# Tuning a nanobody against dihydroneopterin aldolase

The starting design is a nanobody modelled against an alphaproteobacterial dihydroneopterin aldolase, which it meets mainly through CDR2 and CDR3.

Target sequence: MKIIKFQKKKSYNYKRKVFVRNLVLKISVGIHAFEKKKKQRVRFNIDIVLDPDVFPENNNLNSIVNYEAVIKNIRNITKKKHFPLLETLAEEIFLKLFREIKIKKIKLSIEKLDIIKNTSSVGIEIEKSKSNEYSKR

Starting nanobody: EVQLVESGGGLVQPGRSLTLSCAASGSISSINAMGWYRQAPGKQRELVAAISSGSDWYADSVKGRFTISRDNAKNSIYLQMNSLRPEDTALYYCARINPTIDAWDYWGQGTQVTVSS

The two are predicted to dock like this:
Amino acid sequence: MKIIKFQKKKSYNYKRKVFVRNLVLKISVGIHAFEKKKKQRVRFNIDIVLDPDVFPENNNLNSIVNYEAVIKNIRNITKKKHFPLLETLAEEIFLKLFREIKIKKIKLSIEKLDIIKNTSSVGIEIEKSKSNEYSKR
Amino acid sequence: EVQLVESGGGLVQPGRSLTLSCAASGSISSINAMGWYRQAPGKQRELVAAISSGSDWYADSVKGRFTISRDNAKNSIYLQMNSLRPEDTALYYCARINPTIDAWDYWGQGTQVTVSS
């Protein structure tokens, strides 16, 4: 006789995504000599997927990832130093944000707005999922 | 298409110097920028130095000790590494930087540098 197991009927199909759309900052980035001398407009788009197995505990608001903290981190990173590539900037953003244990996946787009005439932008888009490497840092 | 081959790695004592070389199979004069990456076991790959027309760049951990240079006639770039430390131990990769998107093309083999007494 098999043991009858209750299936949880209130398993919510709850997916949480925190996002920032079209954050434009004037930053120091790029490998060309003129880019080292002058800041340029750069546009950020970021999607953060939360780990469904990590829940906020007992209404603890400190366990909530919010877009204001994401924007603050991006501003702080871009202010500290010149980045030679969009890729090196992206990697530092990933390292900072993945310190948050609830984050499962980040999709990050970084675009130079003014570097190529007759384009609206050029840039990179990188998607990363959390690994144990980030959790150790 | 450009293919890059790194060489010059080895085992050295702390405080000593090495020069890494990267030979290209196509003309590098048409390539806006080149760089050196390194990856230590269990760590993320990091950009160490980059060179373009009219500028170079160094990671803070190597600034003042490492020098990147370019020889278009020999179709090569170099990394002069002075005052080597154990934390410089890594697999070193030469890379082409794609000028359209400000990202590198990864060259897969690398050359090992080990700094140990």

Numbering is sequential along each chain and follows no antibody scheme. In CDR2, S52 and S55 hydrogen-bond to the backbone of target I31, while W57 rests against target P84. Framework L47 covers target P84, L85 and T88. In CDR3, I97 touches target L85, I101 lies along target G123 and I124, D102 pairs with target K112, and W104 hydrogen-bonds to target E87.

However plausible, all structures and binding effects here are predictions, not measurements.

## Round 1

Q: What does G54L do in CDR2?

A: It gives a far poorer predicted binder than the start. Glycine only grazes target A33, and with leucine the nanobody has no reliable placement. The loop may need glycine's small size or flexibility.

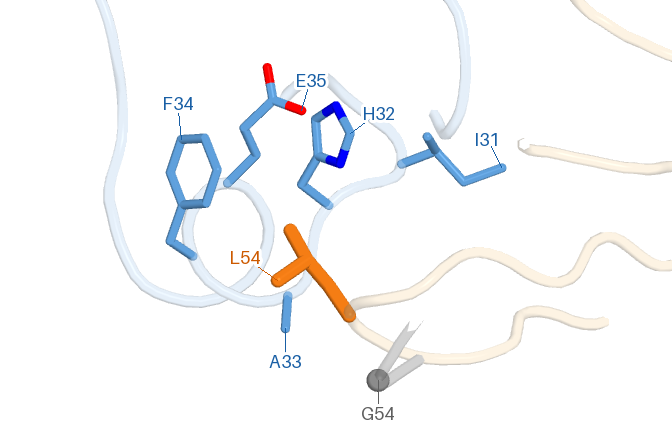
G54L overlaid on the earlier pose near target I31 to E35, with the old residue gray, the new orange and the target blue. These views use one predicted model apiece and draw its polar contacts as dashes; a bond that most other predictions lack is treated as absent in the text.

## Round 2

Q: How does S52D, also in CDR2, compare with the start?

A: It ranks lower. Serine touches target I31 and hydrogen-bonds to its backbone, whereas aspartate leaves the pose uncertain. A charged group probably fits poorly where a small hydroxyl sat.

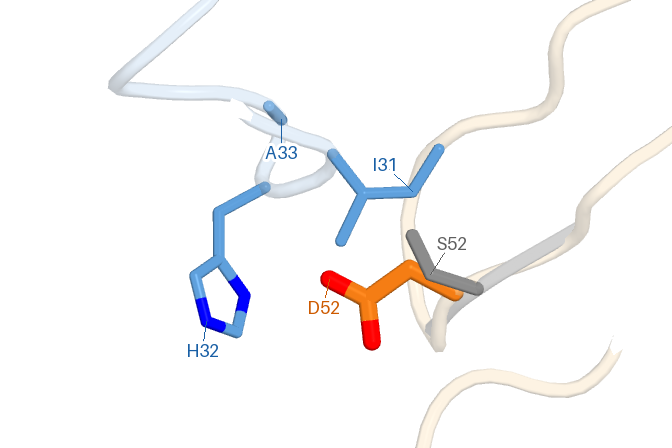
S52D beside target I31, H32 and A33.

## Round 3

Q: What follows from D102G in CDR3?

A: The modelled interface improves, making this the best design so far. Aspartate touched target L85 and L86 and formed a salt bridge with K112, but also sat near the like-charged target E35. Glycine instead makes backbone-to-backbone hydrogen bonds with target L86 and E87, while binder T100 gains contacts with target K112 and I115. Losing the side chain likely relieves repulsion and lets the backbones meet.

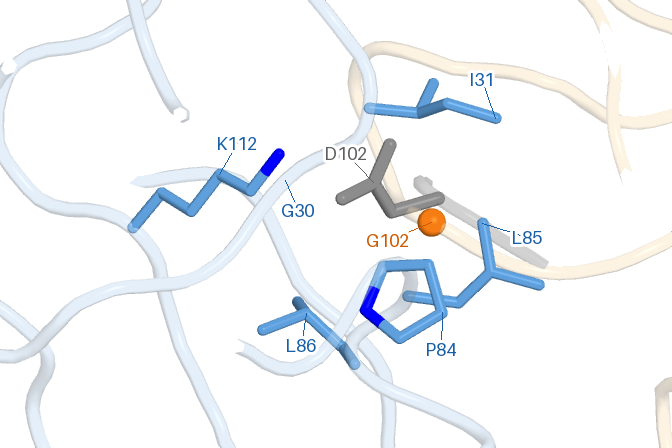
D102G among target L85, L86 and K112.

## Round 4

Q: With G102 carried forward, how does S52M fare?

A: It scores far below the best design so far. Methionine has no hydroxyl to offer the backbone of target I31, and no dependable pose emerges. Its length may also crowd the site.

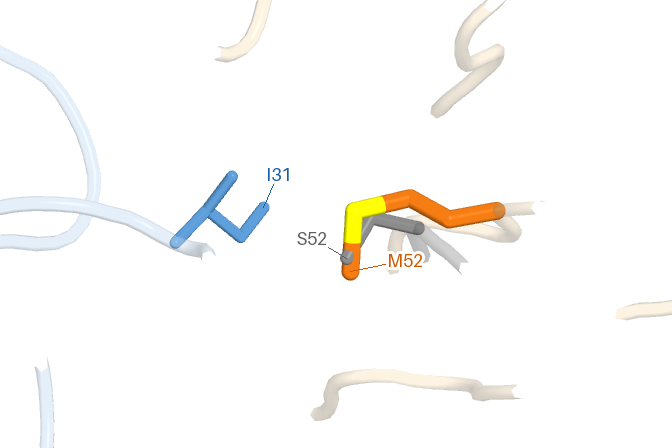
S52M next to target I31.

## Round 5

Q: What is the effect of D56Q in CDR2?

A: The ranking is essentially unchanged, and D56 stays. Both residues hydrogen-bond to target K36 through their own backbone, which may be why the side chain matters little.

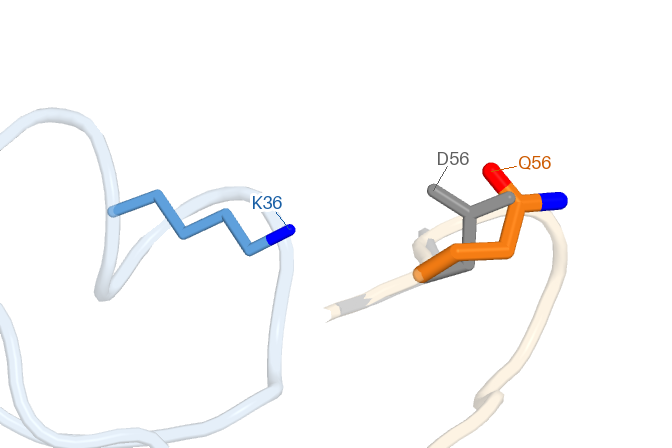
D56Q with target K36.

## Round 6

Q: How does W57E+G102W, spanning CDR2 and CDR3, rank?

A: It ranks far lower. Previously W57 lay against target P84 and G102 bonded to target L86 and E87; now the binding arrangement is unclear. This pair alone cannot show which mutation is responsible.

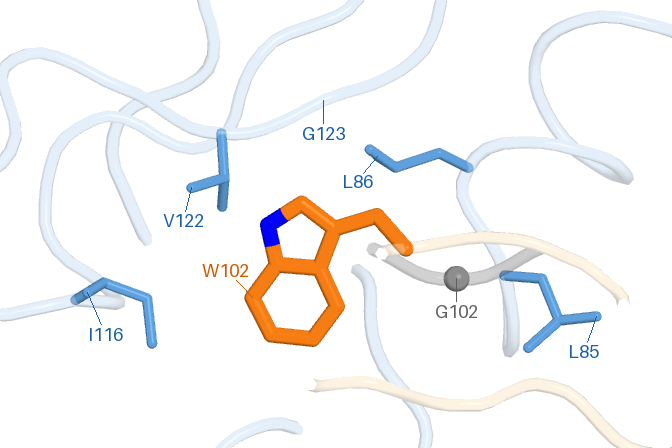
G102W overlaid on the earlier pose near target L85, L86 and V122.

## Round 7

Q: What happens with I101N in CDR3?

A: The modelled interface deteriorates sharply. Isoleucine lay against target G123, and the asparagine variant cannot be placed with confidence. A polar amide seems ill suited to packing along this strand.

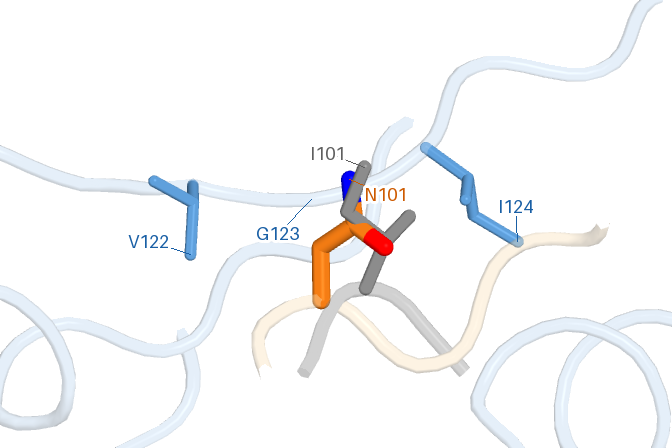
I101N beside target V122, G123 and I124.

## Round 8

Q: How does the neighbouring mutation T100D compare?

A: It is a better predicted binder and is carried forward. Aspartate keeps threonine's backbone hydrogen bond to target K112 and its packing against target I115 and I116, then adds a hydrogen bond to target H32. That bond probably explains the gain, perhaps helped by the lysine's positive charge.

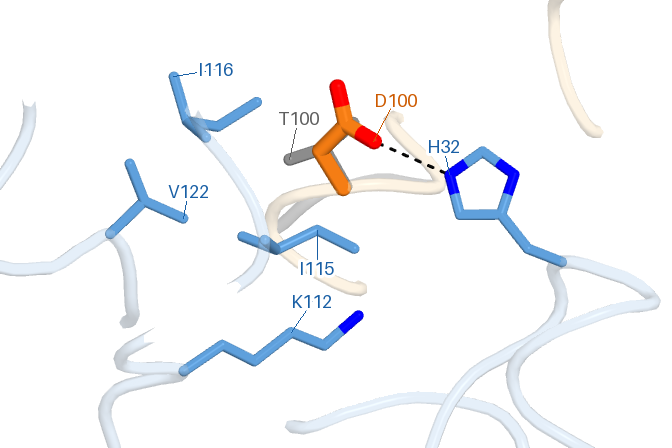
T100D among target H32, K112, I115 and I116.

## Round 9

Q: What does D100I do at the same position?

A: It scores far below the aspartate design. Isoleucine touches target K112, I116 and V122 but loses the hydrogen bonds to H32 and K112. CDR3 makes new backbone bonds to target L86 and E87, while binder S52 releases target I31 and binder Q44 loses its bond to target K128. The new contacts apparently cannot replace the old anchors.

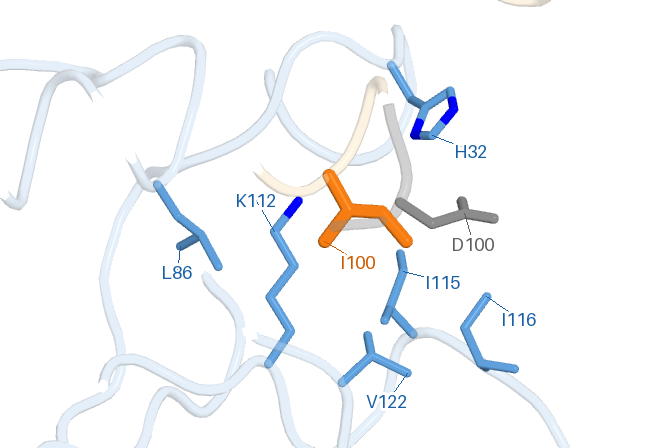
D100I near target H32, L86, K112 and I116.

## Round 10

Q: Back in CDR2, where does S52R rank?

A: Much lower than the best design so far. Arginine touches and hydrogen-bonds to target H32, but serine's contacts with target I31 disappear, as does the bond from binder Q44 to target K128. Together with aspartate and methionine, this suggests a site suited to a small, neutral residue.

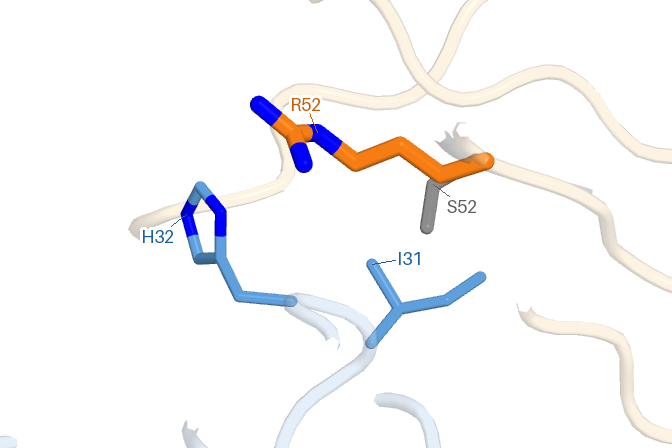
S52R beside target I31 and H32.

## Round 11

Q: What comes of W57L in CDR2?

A: The result is a much poorer predicted binder. Tryptophan covered target P84, and leucine yields no trustworthy pose. Proline often packs well against a flat aromatic face, which leucine lacks.

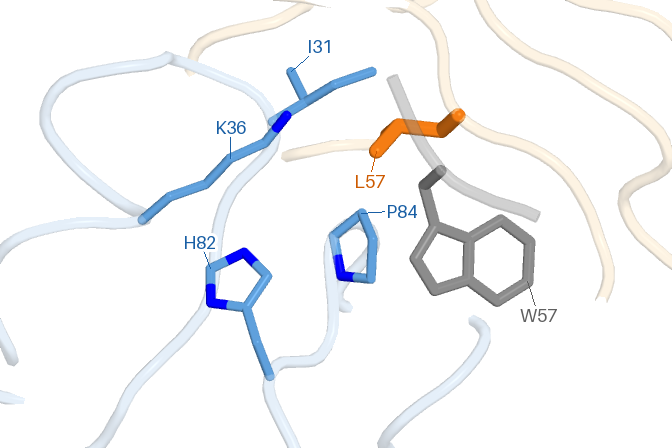
W57L near target I31, H82 and P84.

## Round 12

Q: How does G102W fare on its own?

A: The modelled interface deteriorates severely, leaving the pose in doubt. Glycine's backbone bonds to target L86 and E87 require a close approach that an indole ring probably blocks. This mutation alone could account for round 6, though W57E may also contribute there.

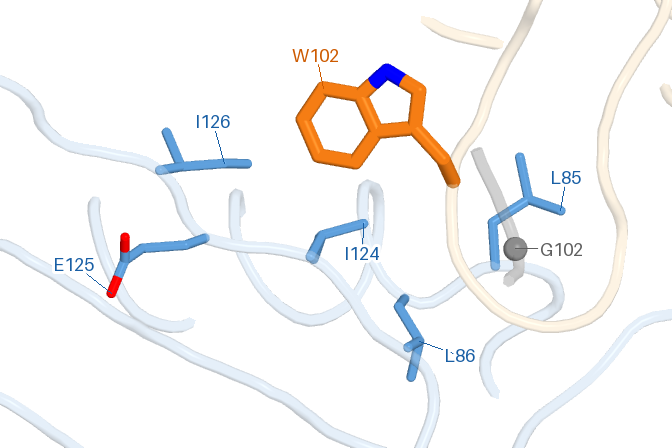
G102W overlaid on the earlier pose near target L85, L86 and I124.

## Round 13

Q: What does I101L change in CDR3?

A: It scores about level, so I101 remains. Both side chains lie against target V122 and G123. Set beside asparagine in round 7, this suggests that hydrophobic character matters more than exact branching.

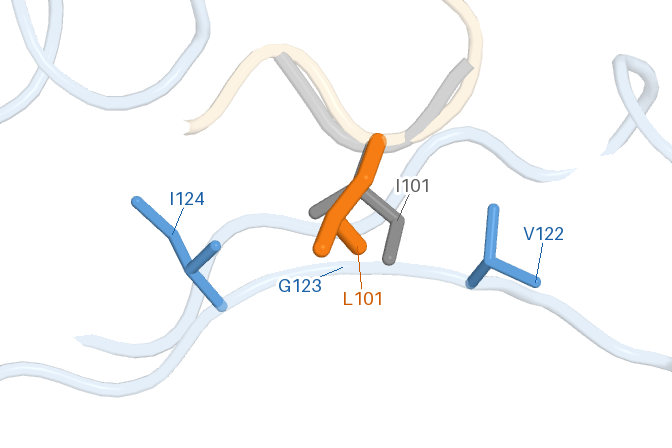
I101L along target V122, G123 and I124.

## Round 14

Q: What is the outcome of S52R+S55R in CDR2?

A: The pair ranks far lower. Both serines bonded to the backbone of target I31, with S55 also contacting target A33 and K36, and the arginines leave no convincing pose. Since S52R is already damaging alone, the effect of S55R is unresolved.

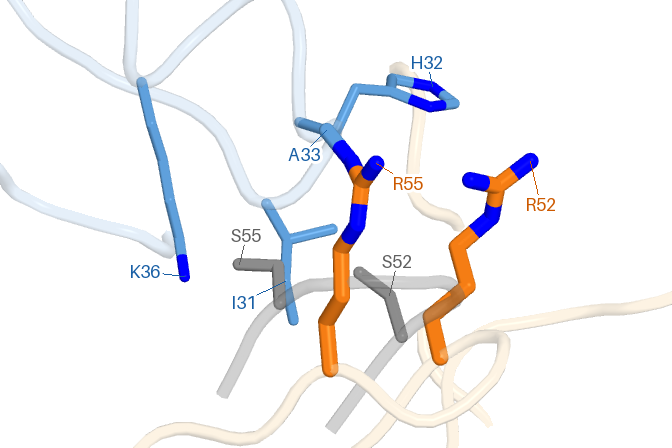
S52R+S55R near target I31, H32, A33 and K36.

## Round 15

Q: How does G102Y in CDR3 compare?

A: It is a far poorer predicted binder. Glycine's backbone pairing with target L86 and E87 gives way to an uncertain placement. As with tryptophan, lack of room is the likely cause.

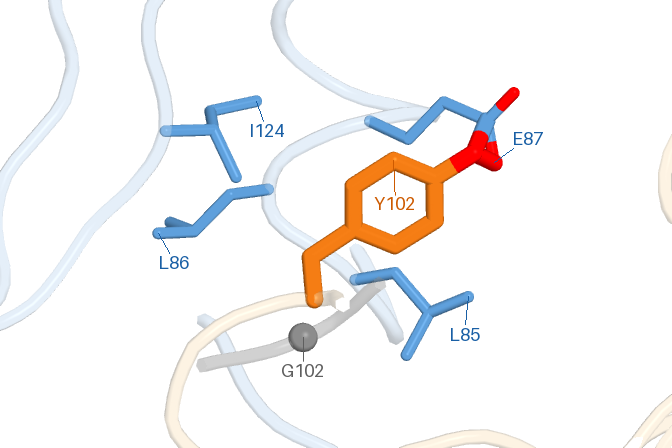
G102Y beside target L85, L86 and E87.

## Round 16

Q: What does W57Y do in CDR2?

A: The ranking hardly moves, and W57 is retained. Tyrosine preserves the contact with target P84, supporting the idea that an aromatic ring suits this spot. Elsewhere, binder Q44 switches its hydrogen bond from target K128 to Y134, and binder S52 loses its bond to target I31, so that bond alone may not explain the preference for serine.

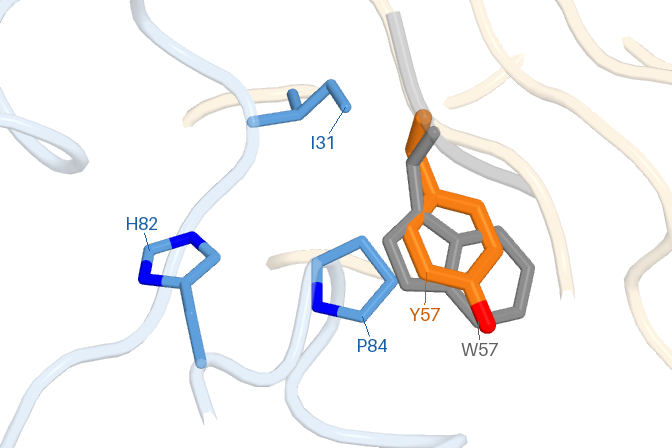
W57Y near target I31, H82 and P84.

## Round 17

Q: Where does D100A in CDR3 place the design?

A: Far below the best design so far. Alanine gives up the hydrogen bonds to target H32 and K112 and only brushes its surroundings. The backbone bonds from binder G102 to target L86 and E87, and from binder W104 to target E87, also vanish. Aspartate therefore appears to help position the whole loop.

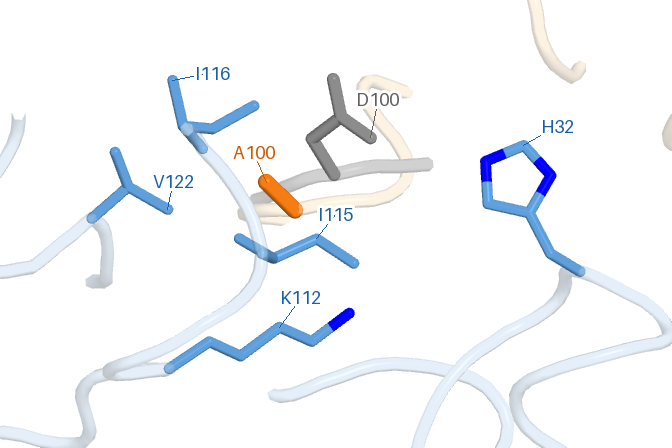
D100A among target H32, K112, I115 and V122.

## Round 18

Q: How does S55N+W104A, in CDR2 and CDR3, fare?

A: It scores above the best design so far and is kept. Asparagine retains serine's hydrogen bonds to target I31 and K36 and its contact with A33, and adds packing against K36. Alanine preserves the backbone bond to target E87, suggesting that the indole is dispensable, and binder A103 now touches E87 too. Neither mutation is tested alone, so the credit cannot be divided.

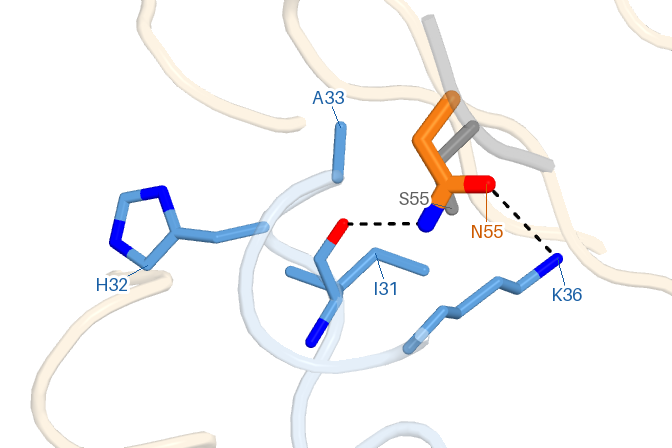
S55N beside target I31, H32, A33 and K36.

## The resulting design

The best design overall carries S55N+T100D+D102G+W104A. It is a far better predicted binder than the start, and its interface is modelled with confidence.

Final nanobody: EVQLVESGGGLVQPGRSLTLSCAASGSISSINAMGWYRQAPGKQRELVAAISSGNDWYADSVKGRFTISRDNAKNSIYLQMNSLRPEDTALYYCARINPDIGAADYWGQGTQVTVSS

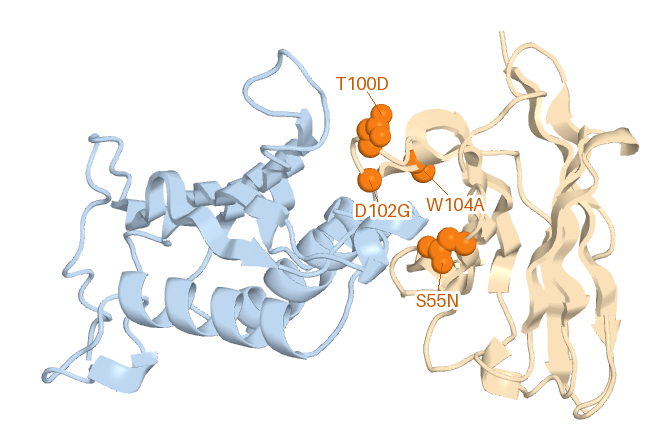
The final complex, with the target pale blue, the binder pale orange and the side chains that differ from the start as orange spheres.

## What this target wants

In CDR3, the predictions favor aspartate at 100 to reach target H32, a hydrophobic isoleucine or leucine at 101 against target V122 and G123, and glycine at 102 so that the backbone can meet target L86 and E87.

In CDR2, they favor serine at 52 beside target I31, a compact polar residue at 55, and tryptophan or tyrosine at 57 over target P84. Asparagine at 55 and alanine at 104 are supported only as a pair. Binder positions 56 and 104 bond through their backbones and appear more permissive. Binder Y37, L47 and I97 also contact the target's P84 to T88 stretch, but their preferences are untested.

The predictions argue against larger side chains at binder positions 52, 54 and 102, leucine at 57, nonpolar replacements at 100 and a polar amide at 101.